The binder covered a mostly helical surface of a GYD domain-containing protein from Rhodobacterales. Small and nonpolar side chains lay among charged and polar ones there, with a loop and a short stretch of strand along one edge.

Target sequence: MTLQLLCSFTATDDGWQAAYDQSAETRAQAGLTQLQLWRAADEPGTVWALYGVNDRAKAQGWLDGAAQLSGGRVASASFLTTL

The binder was a nanobody of 122 residues, numbered here sequentially along the chain rather than by an antibody scheme.

Starting design: QVQLQESGGGLVQAGGSLRLSCAASGTTSNIRYMGWYRQAPGKERELVAGIASNGFINYADSVKGRFTISRDNAKNTVYLQMNSLKPEDTAVYYCAVARKVDERTVRYDPYWGQGTQVTVSS

Predicted starting complex, target first:
């Protein structure tokens, strides 16, 4: 089964996108591959991201730290497998 | 609440070394991440190095091979050994901690130190 991670971020400040882009290296070190990035159509302060997960423990380490400390804050996270 | 005490900054010649320390006190249960960020004048704050409680470590590409992060879990203290320092490493270095709010959420409270100046002269 392919493991994925679906996150949402509270991304209300103007600098969120730049901070997110700047942290691409950190996500790569965590084994995350960005599959999608969305802004919620009816809630413009919310961003959704879908990642492929190469290593569950590394992804969890990212959720515990860098995801919390970079611009936007994680509002939700779910590890998912394909049906 | 978490209080962070940074130490170890200062002035050093290029090629030299410094060791930063950051001790966390107060409500230290569920600290899941400790790390270092830096900000130079006129630049955005950037990640330098971080260590998660599950052992995951990440470094900025610009410091890999020169800086080493380590953690003493018993003391809730994180260290940054900075070797082969360059003038480009000059910045205020901030300790950062992420503490999990409760077991049911993915939300964490971030905590930041007041910063310690590192100045690398050529």
């Amino acid at each position: 089964m392919t493991l994925q991670l679906l996150c949402s971020f509270t991304a209300t400040d103007d600098g969120w996108q730049a901070a997110y882009d700047q942290s691409a290296e950190t996500r790569a070190q965590a084994g995350l591959t960005q599959l999608q990035l969305w802004r919620a159509a009816d809630e413009p302060g919310t961003v959704w991201a879908l990642y492929g997960v190469n290593d569950r423990a590394k992804a969890q380490g990212w959720l515990d730290g860098a995801a919390q400390l970079s611009g936007g804050r994680v509002a939700s996270a779910s590890f998912l497998t394909t049906l | 609440q978490v209080q962070l005490q940074e130490s170890g900054g200062g002035l050093v010649q290029a090629g030299g070394s410094l060791r930063l320390s950051c001790a966390a006190s107060g409500t230290t249960s569920n600290i899941r991440y400790m790390g270092w960020y830096r900000q130079a004048p006129g630049k955005e704050r950037e990640l330098v190095a971080g260590i998660a409680s599950n052992g995951f470590i990440n470094y900025a590409d610009s410091v890999k091979g020169r800086f080493t992060i380590s953690r003493d879990n018993a003391k809730n203290t994180v260290y940054l050994q900075m070797n082969s320092l360059k003038p480009e490493d000059t910045a205020v270095y901030y300790c950062a901690v992420a503490r999990k709010v409760d077991e049911r959420t993915v939300r964490y409270d971030p905590y930041w130190g007041q910063g310690t100046q590192v100045t690398v002269s050529s």

The binder's CDR2 loop lay against the target's Gln29, Ala30, Ala57, Lys58 and Gly61. CDR1 and CDR3 met around target Asp64 and Leu69, and CDR3 continued to the strand at Ala75 to Ala77. Framework residues touched target Glu25, Thr26 and Leu69.

Every structure, gain, loss and neutral effect described here was estimated by computation, not measured. Each candidate carried one substitution in the binder and was compared with the template, the best design up to that point.

## Candidate 1: position 56

The first substitution was phenylalanine 56 to leucine, in CDR2. The aromatic ring had rested against the target's Gln29, Ala30, Lys58 and Gly61.

The predicted effect was strongly negative, and the starting design remained the template. The complex could not be modelled reliably, so the cause stayed uncertain. Keeping the position hydrophobic was evidently not enough.

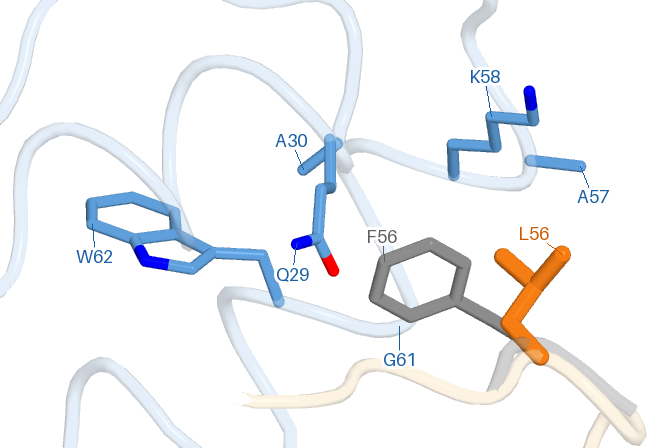
Phenylalanine 56 (gray, the old side chain) to leucine (orange, the new one), with target residues in blue, including Gln29, Ala30, Lys58 and Gly61. The close-ups each come from a single predicted structure, whose polar contacts are dashed; the text goes by what most predictions agree on, which may be fewer bonds.

## Candidate 2: position 54

Also in CDR2, asparagine 54 was changed to leucine. Its amide had formed a hydrogen bond with the backbone of target Ala57.

This had a large negative predicted effect and was dropped. No dependable arrangement of the two proteins emerged. Leucine is close to asparagine in size but has no polar group, so the missing hydrogen bond was a plausible cause.

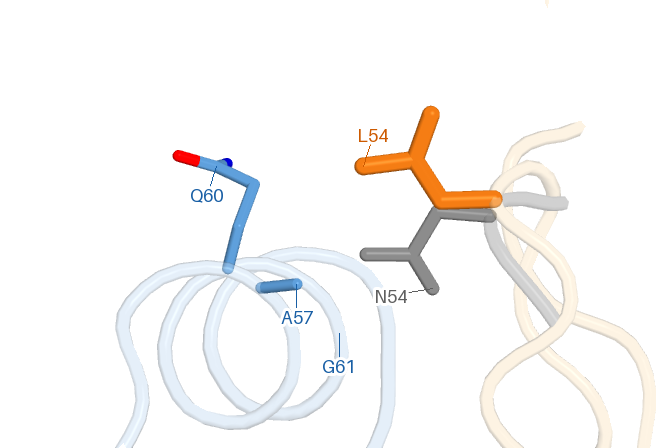
Asparagine 54 to leucine, beside target Ala57, Gln60 and Gly61.

## Candidate 3: position 106

In CDR3, valine 106 was changed to phenylalanine. The valine had lain along target Val74, Ala75, Ser76 and Ala77, with a hydrogen bond from its backbone to Gln68.

The predicted effect was positive, and this candidate became the template. Phenylalanine touched the same stretch of the target, although the bond to Gln68 disappeared. Small side chains leave a strand's surface accessible, and the broad ring probably covered it more fully than valine had.

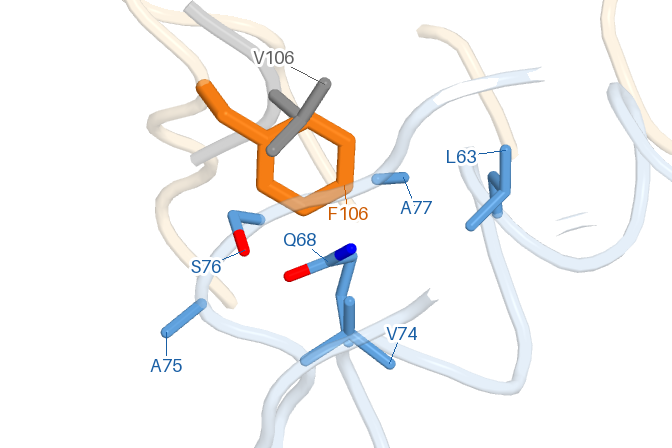
Valine 106 to phenylalanine, with target Leu63, Gln68 and Val74 to Ala77.

## Candidate 4: position 108

Further along CDR3, tyrosine 108 was changed to serine. The tyrosine had leaned on target Asp64 and Gln68, hydrogen bonding to Asp64 and, through its own backbone, to Arg73.

The predicted effect was negative, so tyrosine stayed. Serine touched target Gln68 and made a backbone hydrogen bond to it, but lost Asp64 and Arg73. The binder's Ala98 also left target Leu69. Losing the hold on Asp64 probably contributed to the decline.

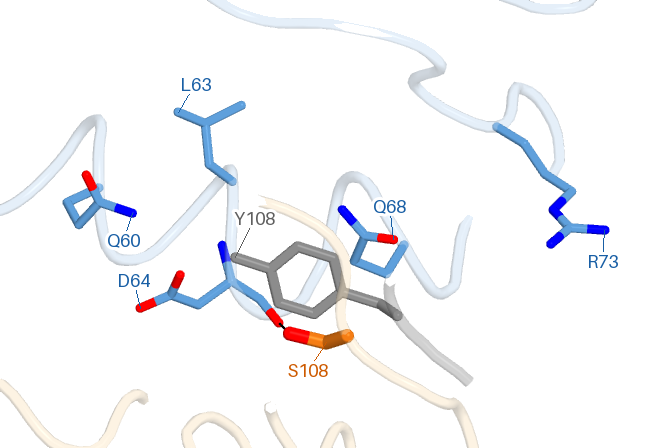
Tyrosine 108 to serine, near target Asp64, Gln68 and Arg73.

## Candidate 5: position 108

Tyrosine 108 to lysine put a positive charge where the ring had touched target Gln68 and hydrogen bonded to Asp64.

The substitution was not kept, since its predicted effect was negative. Lysine formed a salt bridge with target Asp64, stayed against Gln68 and made backbone hydrogen bonds to Gln68 and Arg73, while the binder's Ala98 lost Leu69. Ordering a flexible side chain and stripping water from charges both carry costs, which may have outweighed the attraction.

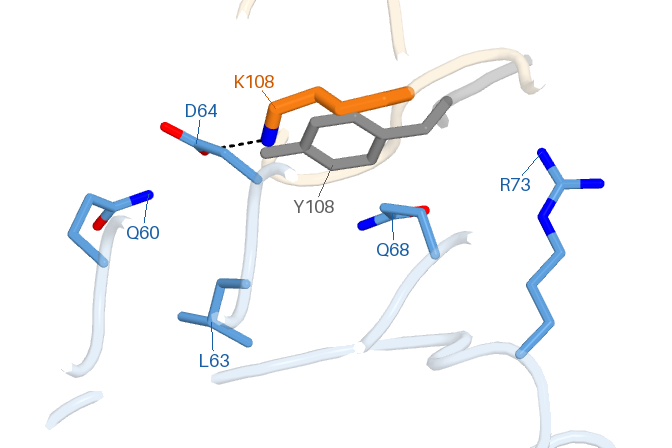
Tyrosine 108 to lysine, with target Asp64, Gln68 and Arg73.

## Candidate 6: position 108

Tyrosine 108 to aspartate placed a negative charge at the same site, where tyrosine had contacted target Asp64, Gln68 and Arg73.

Here the predicted effect was sharply negative, and the template stood. Aspartate still touched target Gln68 but sat close to the like charge of Asp64, and the binder's Phe106 lost contact with Ala75. Repulsion between carboxylates, in place of a hydrogen bond, was the likely explanation.

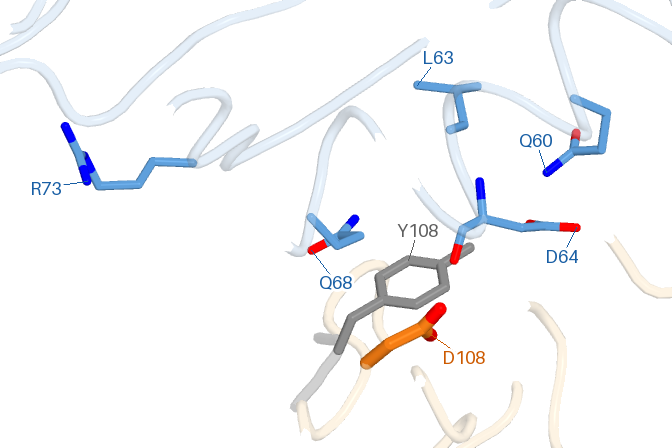
Tyrosine 108 to aspartate, among target Gln60, Asp64, Gln68 and Arg73.

## Candidate 7: position 56

Phenylalanine 56 to threonine exchanged the CDR2 ring, which had covered target Gln29, Ala30, Lys58 and Gly61, for a small polar group.

The predicted effect was neutral, and phenylalanine was retained. Threonine lay against target Ala57 and Lys58, and the binder's Asp61 gained a hydrogen bond to Gln29, perhaps in compensation. The ring therefore seemed dispensable, but the contacts did not explain why threonine was tolerated and leucine was not.

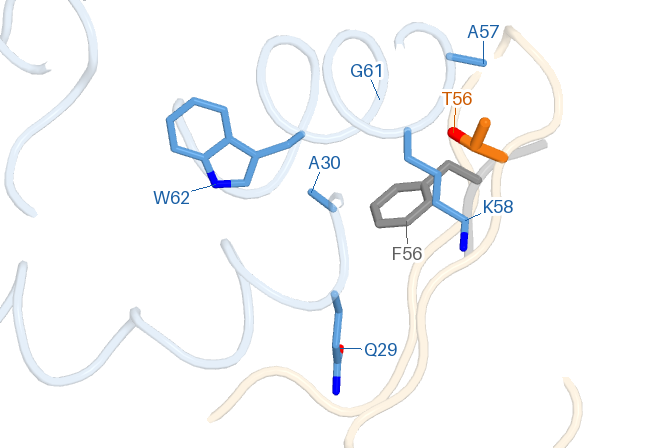
Phenylalanine 56 to threonine, with target Gln29, Ala30, Ala57, Lys58 and Gly61.

## Candidate 8: position 110

Proline 110, a CDR3 residue that had rested against target Arg73, was changed to isoleucine.

The prediction was essentially unchanged, as was the template. Isoleucine touched target Leu69 instead, while the binder's Ala98 lost that same residue. One nonpolar contact may simply have replaced another.

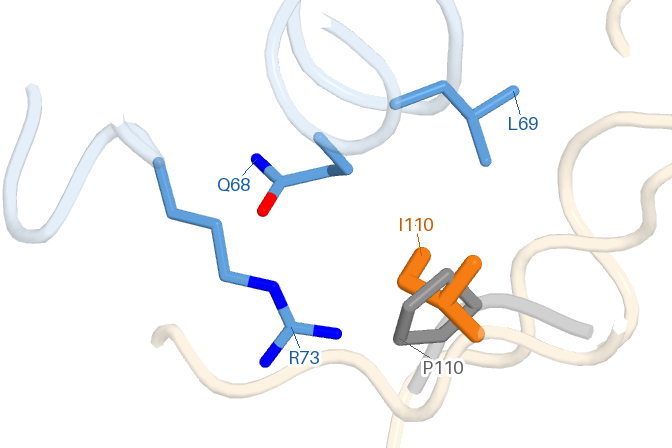
Proline 110 to isoleucine, near target Gln68, Leu69 and Arg73.

## Candidate 9: position 97

Valine 97 to isoleucine lengthened a CDR3 side chain that had only grazed target Leu69.

A neutral predicted effect left the template in place. Isoleucine remained just as marginal to the interface, and the binder's Ala98 slipped off target Leu69. The added carbon apparently found no target surface to cover.

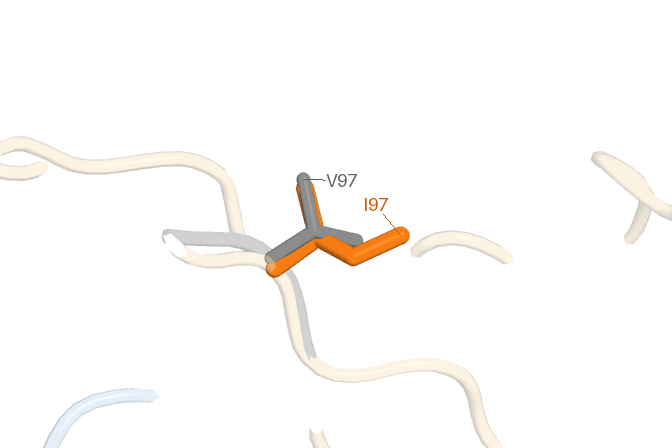
Valine 97 to isoleucine, with no target residue close enough to be drawn.

## Candidate 10: position 54

Asparagine 54 to serine shortened the polar CDR2 side chain that had hydrogen bonded to the backbone of target Ala57.

The predicted effect was negative, and asparagine was kept. Serine only brushed target Ala57 and Gly61, and the binder's Tyr108 lost its backbone bond to Arg73. Taken with the leucine result, this suggested that the position needed both a polar group and enough length to reach the target's backbone.

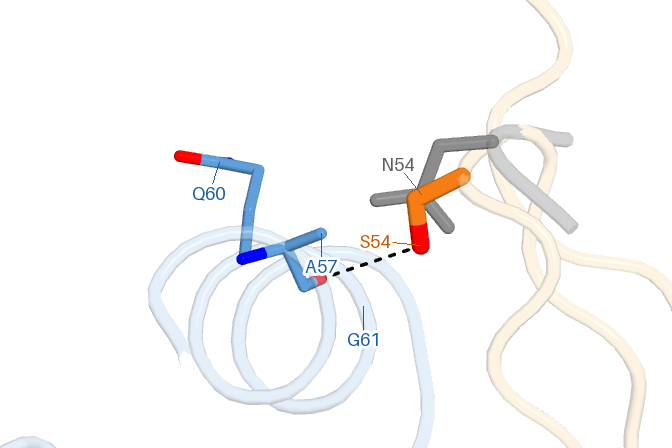
Asparagine 54 to serine, beside target Ala57, Gln60 and Gly61.

## Candidate 11: position 108

Tyrosine 108 to phenylalanine removed only the hydroxyl from a residue that had touched target Gln68 and hydrogen bonded to Asp64 and Arg73.

Its predicted effect was negative, so it was not carried forward. The ring still lay against target Asp64 and Gln68, and the backbone bond to Arg73 survived. Only the hydrogen bond to Asp64 was lost, which pointed to the hydroxyl as an important part of tyrosine's contribution.

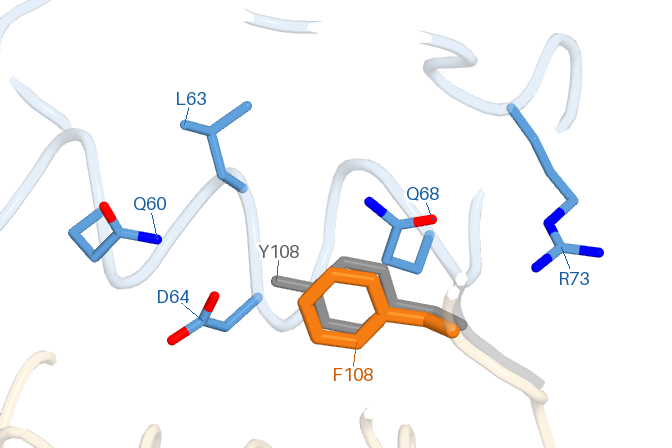
Tyrosine 108 to phenylalanine, with target Asp64, Gln68 and Arg73.

## Candidate 12: position 108

Tyrosine 108 to threonine put a short, branched alcohol in place of the ring that had spanned target Asp64 and Gln68.

The predicted effect was neutral, and the template kept its tyrosine. Threonine touched target Asp64 and hydrogen bonded to that residue's backbone, while its own backbone bonded to Gln68. Unlike serine, it thus engaged Asp64, which may explain the difference.

Other contacts shifted too. The binder's Phe56 reached target Trp62, its Lys64 formed a salt bridge with Glu25, and its Phe106 gained a backbone bond to Gln68. Against this, the binder's Asp61 lost its backbone bond to target Glu25, and its Ala96 and Ala98 left Leu69. These gains and losses may have cancelled.

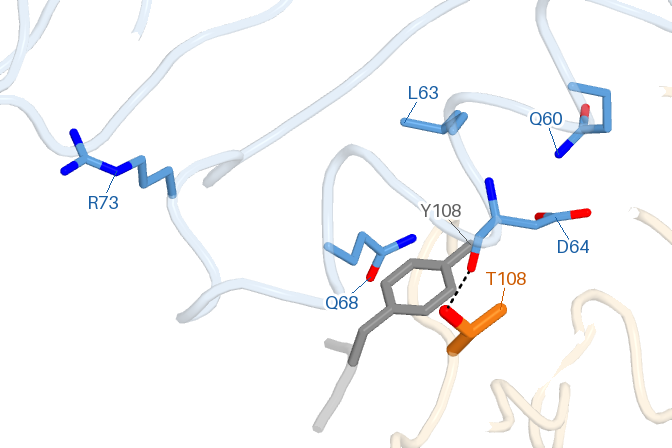
Tyrosine 108 to threonine, near target Asp64, Gln68 and Arg73.

## Candidate 13: position 98

In CDR3, alanine 98 was changed to valine. Its methyl group had touched only target Leu69.

With a positive predicted effect, this candidate became the template, carrying both Val98 and Phe106. Valine kept target Leu69 and also reached Asp64, Gly65 and Gln68. Glycine leaves a hollow on a helix face, and the branched side chain probably filled space there that alanine had left empty.

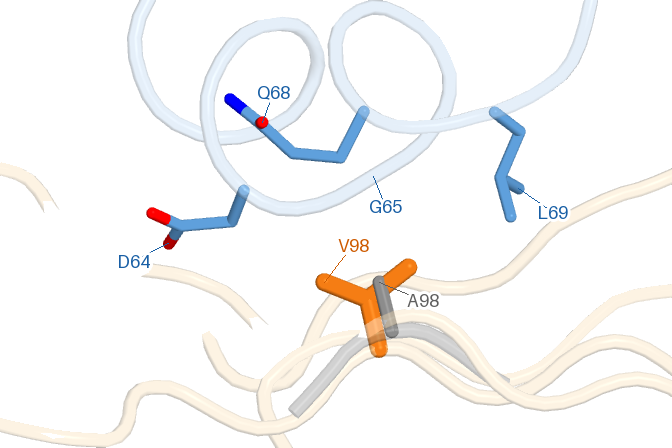
Alanine 98 to valine, with target Asp64, Gly65, Gln68 and Leu69.

## Candidate 14: position 58

Asparagine 58, which had lain against target Gln29 from CDR2, was changed to phenylalanine.

The predicted effect was negative, and the substitution was discarded. The new ring left target Gln29 and touched Thr26, Ala30, Gly61 and Trp62, while the binder's Phe56 lost Gly61. The neighbouring rings may have competed for the same surface, so that broader contact at one position disturbed the other.

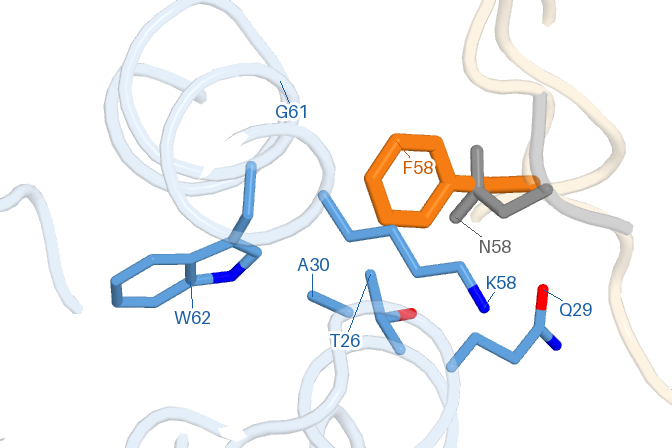
Asparagine 58 to phenylalanine, among target Thr26, Gln29, Ala30, Gly61 and Trp62.

## Candidate 15: position 108

Tyrosine 108 to arginine brought a long, charged side chain to the site where tyrosine had touched target Gln68 and hydrogen bonded to Asp64 and Arg73.

Tyrosine was retained after a negative predicted effect. Arginine made a salt bridge with target Asp64 and preserved the Gln68 contact and the backbone bond to Arg73. As with lysine, charge pairing seemed a poor replacement for a well-placed, uncharged hydroxyl.

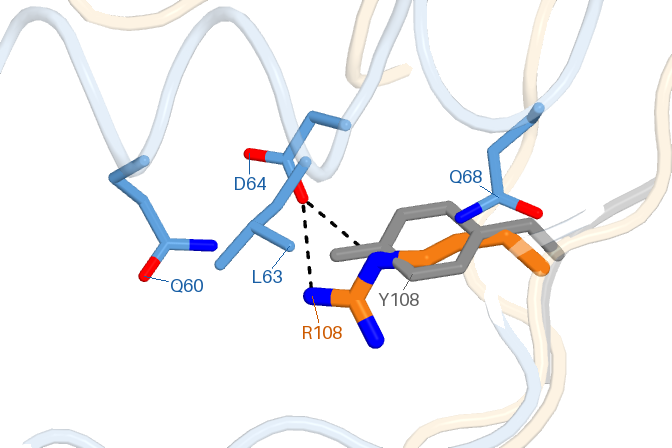
Tyrosine 108 to arginine, beside target Gln60, Leu63, Asp64 and Gln68.

## Candidate 16: position 108

Tyrosine 108 to asparagine substituted a small amide for the ring and hydroxyl that had engaged target Asp64 and Gln68.

The predicted effect came out negative, leaving the template as it was. Asparagine kept target Gln68 and the backbone bond to Arg73 but lost Asp64. An amide can donate a hydrogen bond, but this one was probably too short or wrongly oriented.

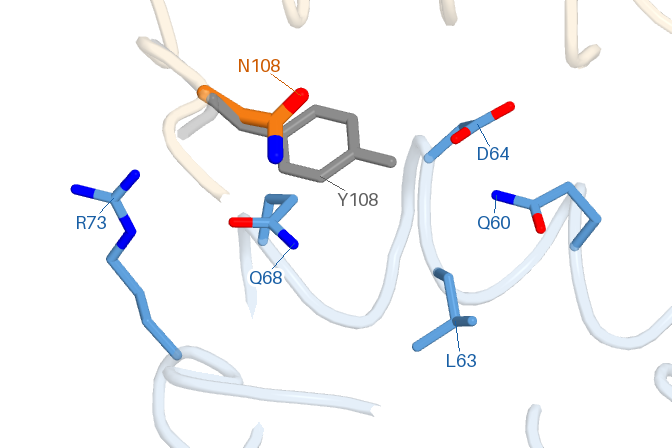
Tyrosine 108 to asparagine, with target Asp64, Gln68 and Arg73.

## Candidate 17: position 33

In CDR1, tyrosine 33 was changed to leucine. In the template, its ring had rested on target Gly65 and Leu69.

The predicted effect was strongly negative, and tyrosine stayed. Leucine touched only target Gly65. The losses spread to CDR2, where the binder's Ala52 left target Gly61 and its Phe56 left Gln29 and Ala30. The flat ring probably both covered the helix and helped seat the neighbouring loop.

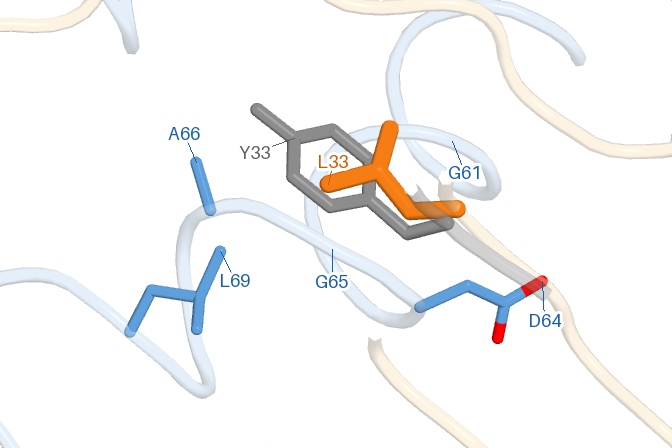
Tyrosine 33 to leucine, with target Gly61, Asp64, Gly65 and Leu69.

## Candidate 18: position 106

Phenylalanine 106 to valine restored the starting residue, now alongside Val98. In this template, the ring had touched target Leu63 as well as Val74, Ala75, Ser76 and Ala77.

The reversal had a negative predicted effect and was not kept. Valine reached only target Ser76. This supported the inference that the larger side chain helped by covering the strand, and it still mattered with Val98 present.

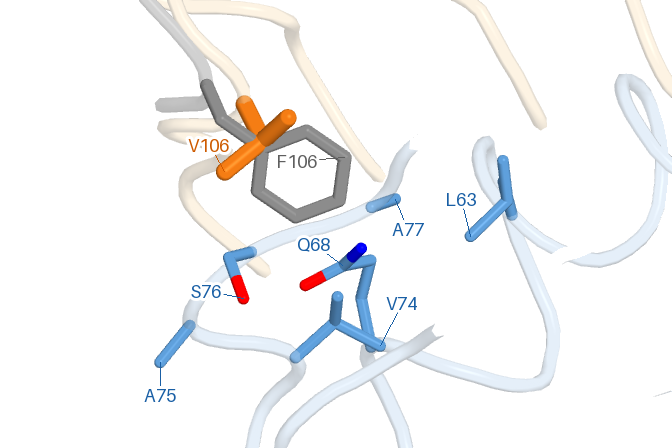
Phenylalanine 106 to valine, near target Leu63 and Val74 to Ala77.

## Candidate 19: position 108

Tyrosine 108 to leucine placed a purely nonpolar side chain where tyrosine had contacted target Asp64, Gln68 and Arg73.

The predicted effect was negative, and the template held. Leucine kept target Gln68 and the backbone bond to Arg73, and the binder's Asp109 gained a salt bridge with Arg73. That gain apparently did not make up for losing Asp64.

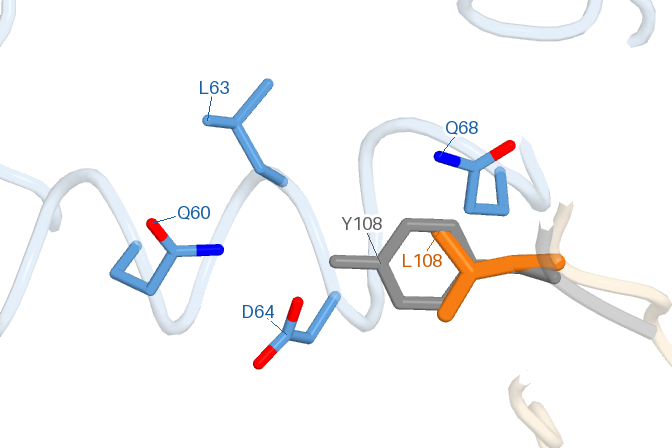
Tyrosine 108 to leucine, with target Gln60, Leu63, Asp64 and Gln68.

## The final design

The best design was candidate 13, which combined valine 106 to phenylalanine with alanine 98 to valine. Its predicted effect relative to the start was strongly positive, and its interface was modelled with confidence.

Final design: QVQLQESGGGLVQAGGSLRLSCAASGTTSNIRYMGWYRQAPGKERELVAGIASNGFINYADSVKGRFTISRDNAKNTVYLQMNSLKPEDTAVYYCAVVRKVDERTFRYDPYWGQGTQVTVSS

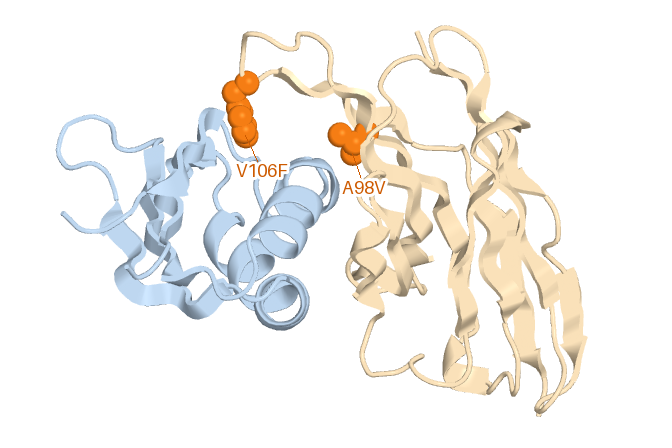
The whole final complex, with the target in pale blue, the binder in pale orange and the substituted Val98 and Phe106 side chains as orange spheres.

## What the target wanted from a binder

The predictions favored close nonpolar cover of two areas. At target Gly65 and Leu69, they preferred the binder's Tyr33 to leucine and its compact, branched Val98 to alanine, with binder Tyr37, Ala96 and Trp112 also surrounding Leu69. Over target Leu63 and Val74 to Ala77, they preferred a large aromatic side chain at binder position 106.

They also favored precisely placed, uncharged hydrogen bonds. Binder position 54 did best with asparagine reaching the backbone of target Ala57. Position 108 did best with a hydroxyl that engaged target Asp64, from tyrosine or, about equally, threonine. Binder position 56 accepted phenylalanine or threonine, and isoleucine at 97 or 110 made no appreciable difference.

The substitutions most disfavored were an acid at 108, beside target Asp64, and leucine at 33, 54 or 56. The predictions also argued against basic or purely nonpolar residues at 108, short polar ones that missed Asp64, and an extra ring at 58. Neither a new salt bridge nor wider contact was enough by itself to improve a design.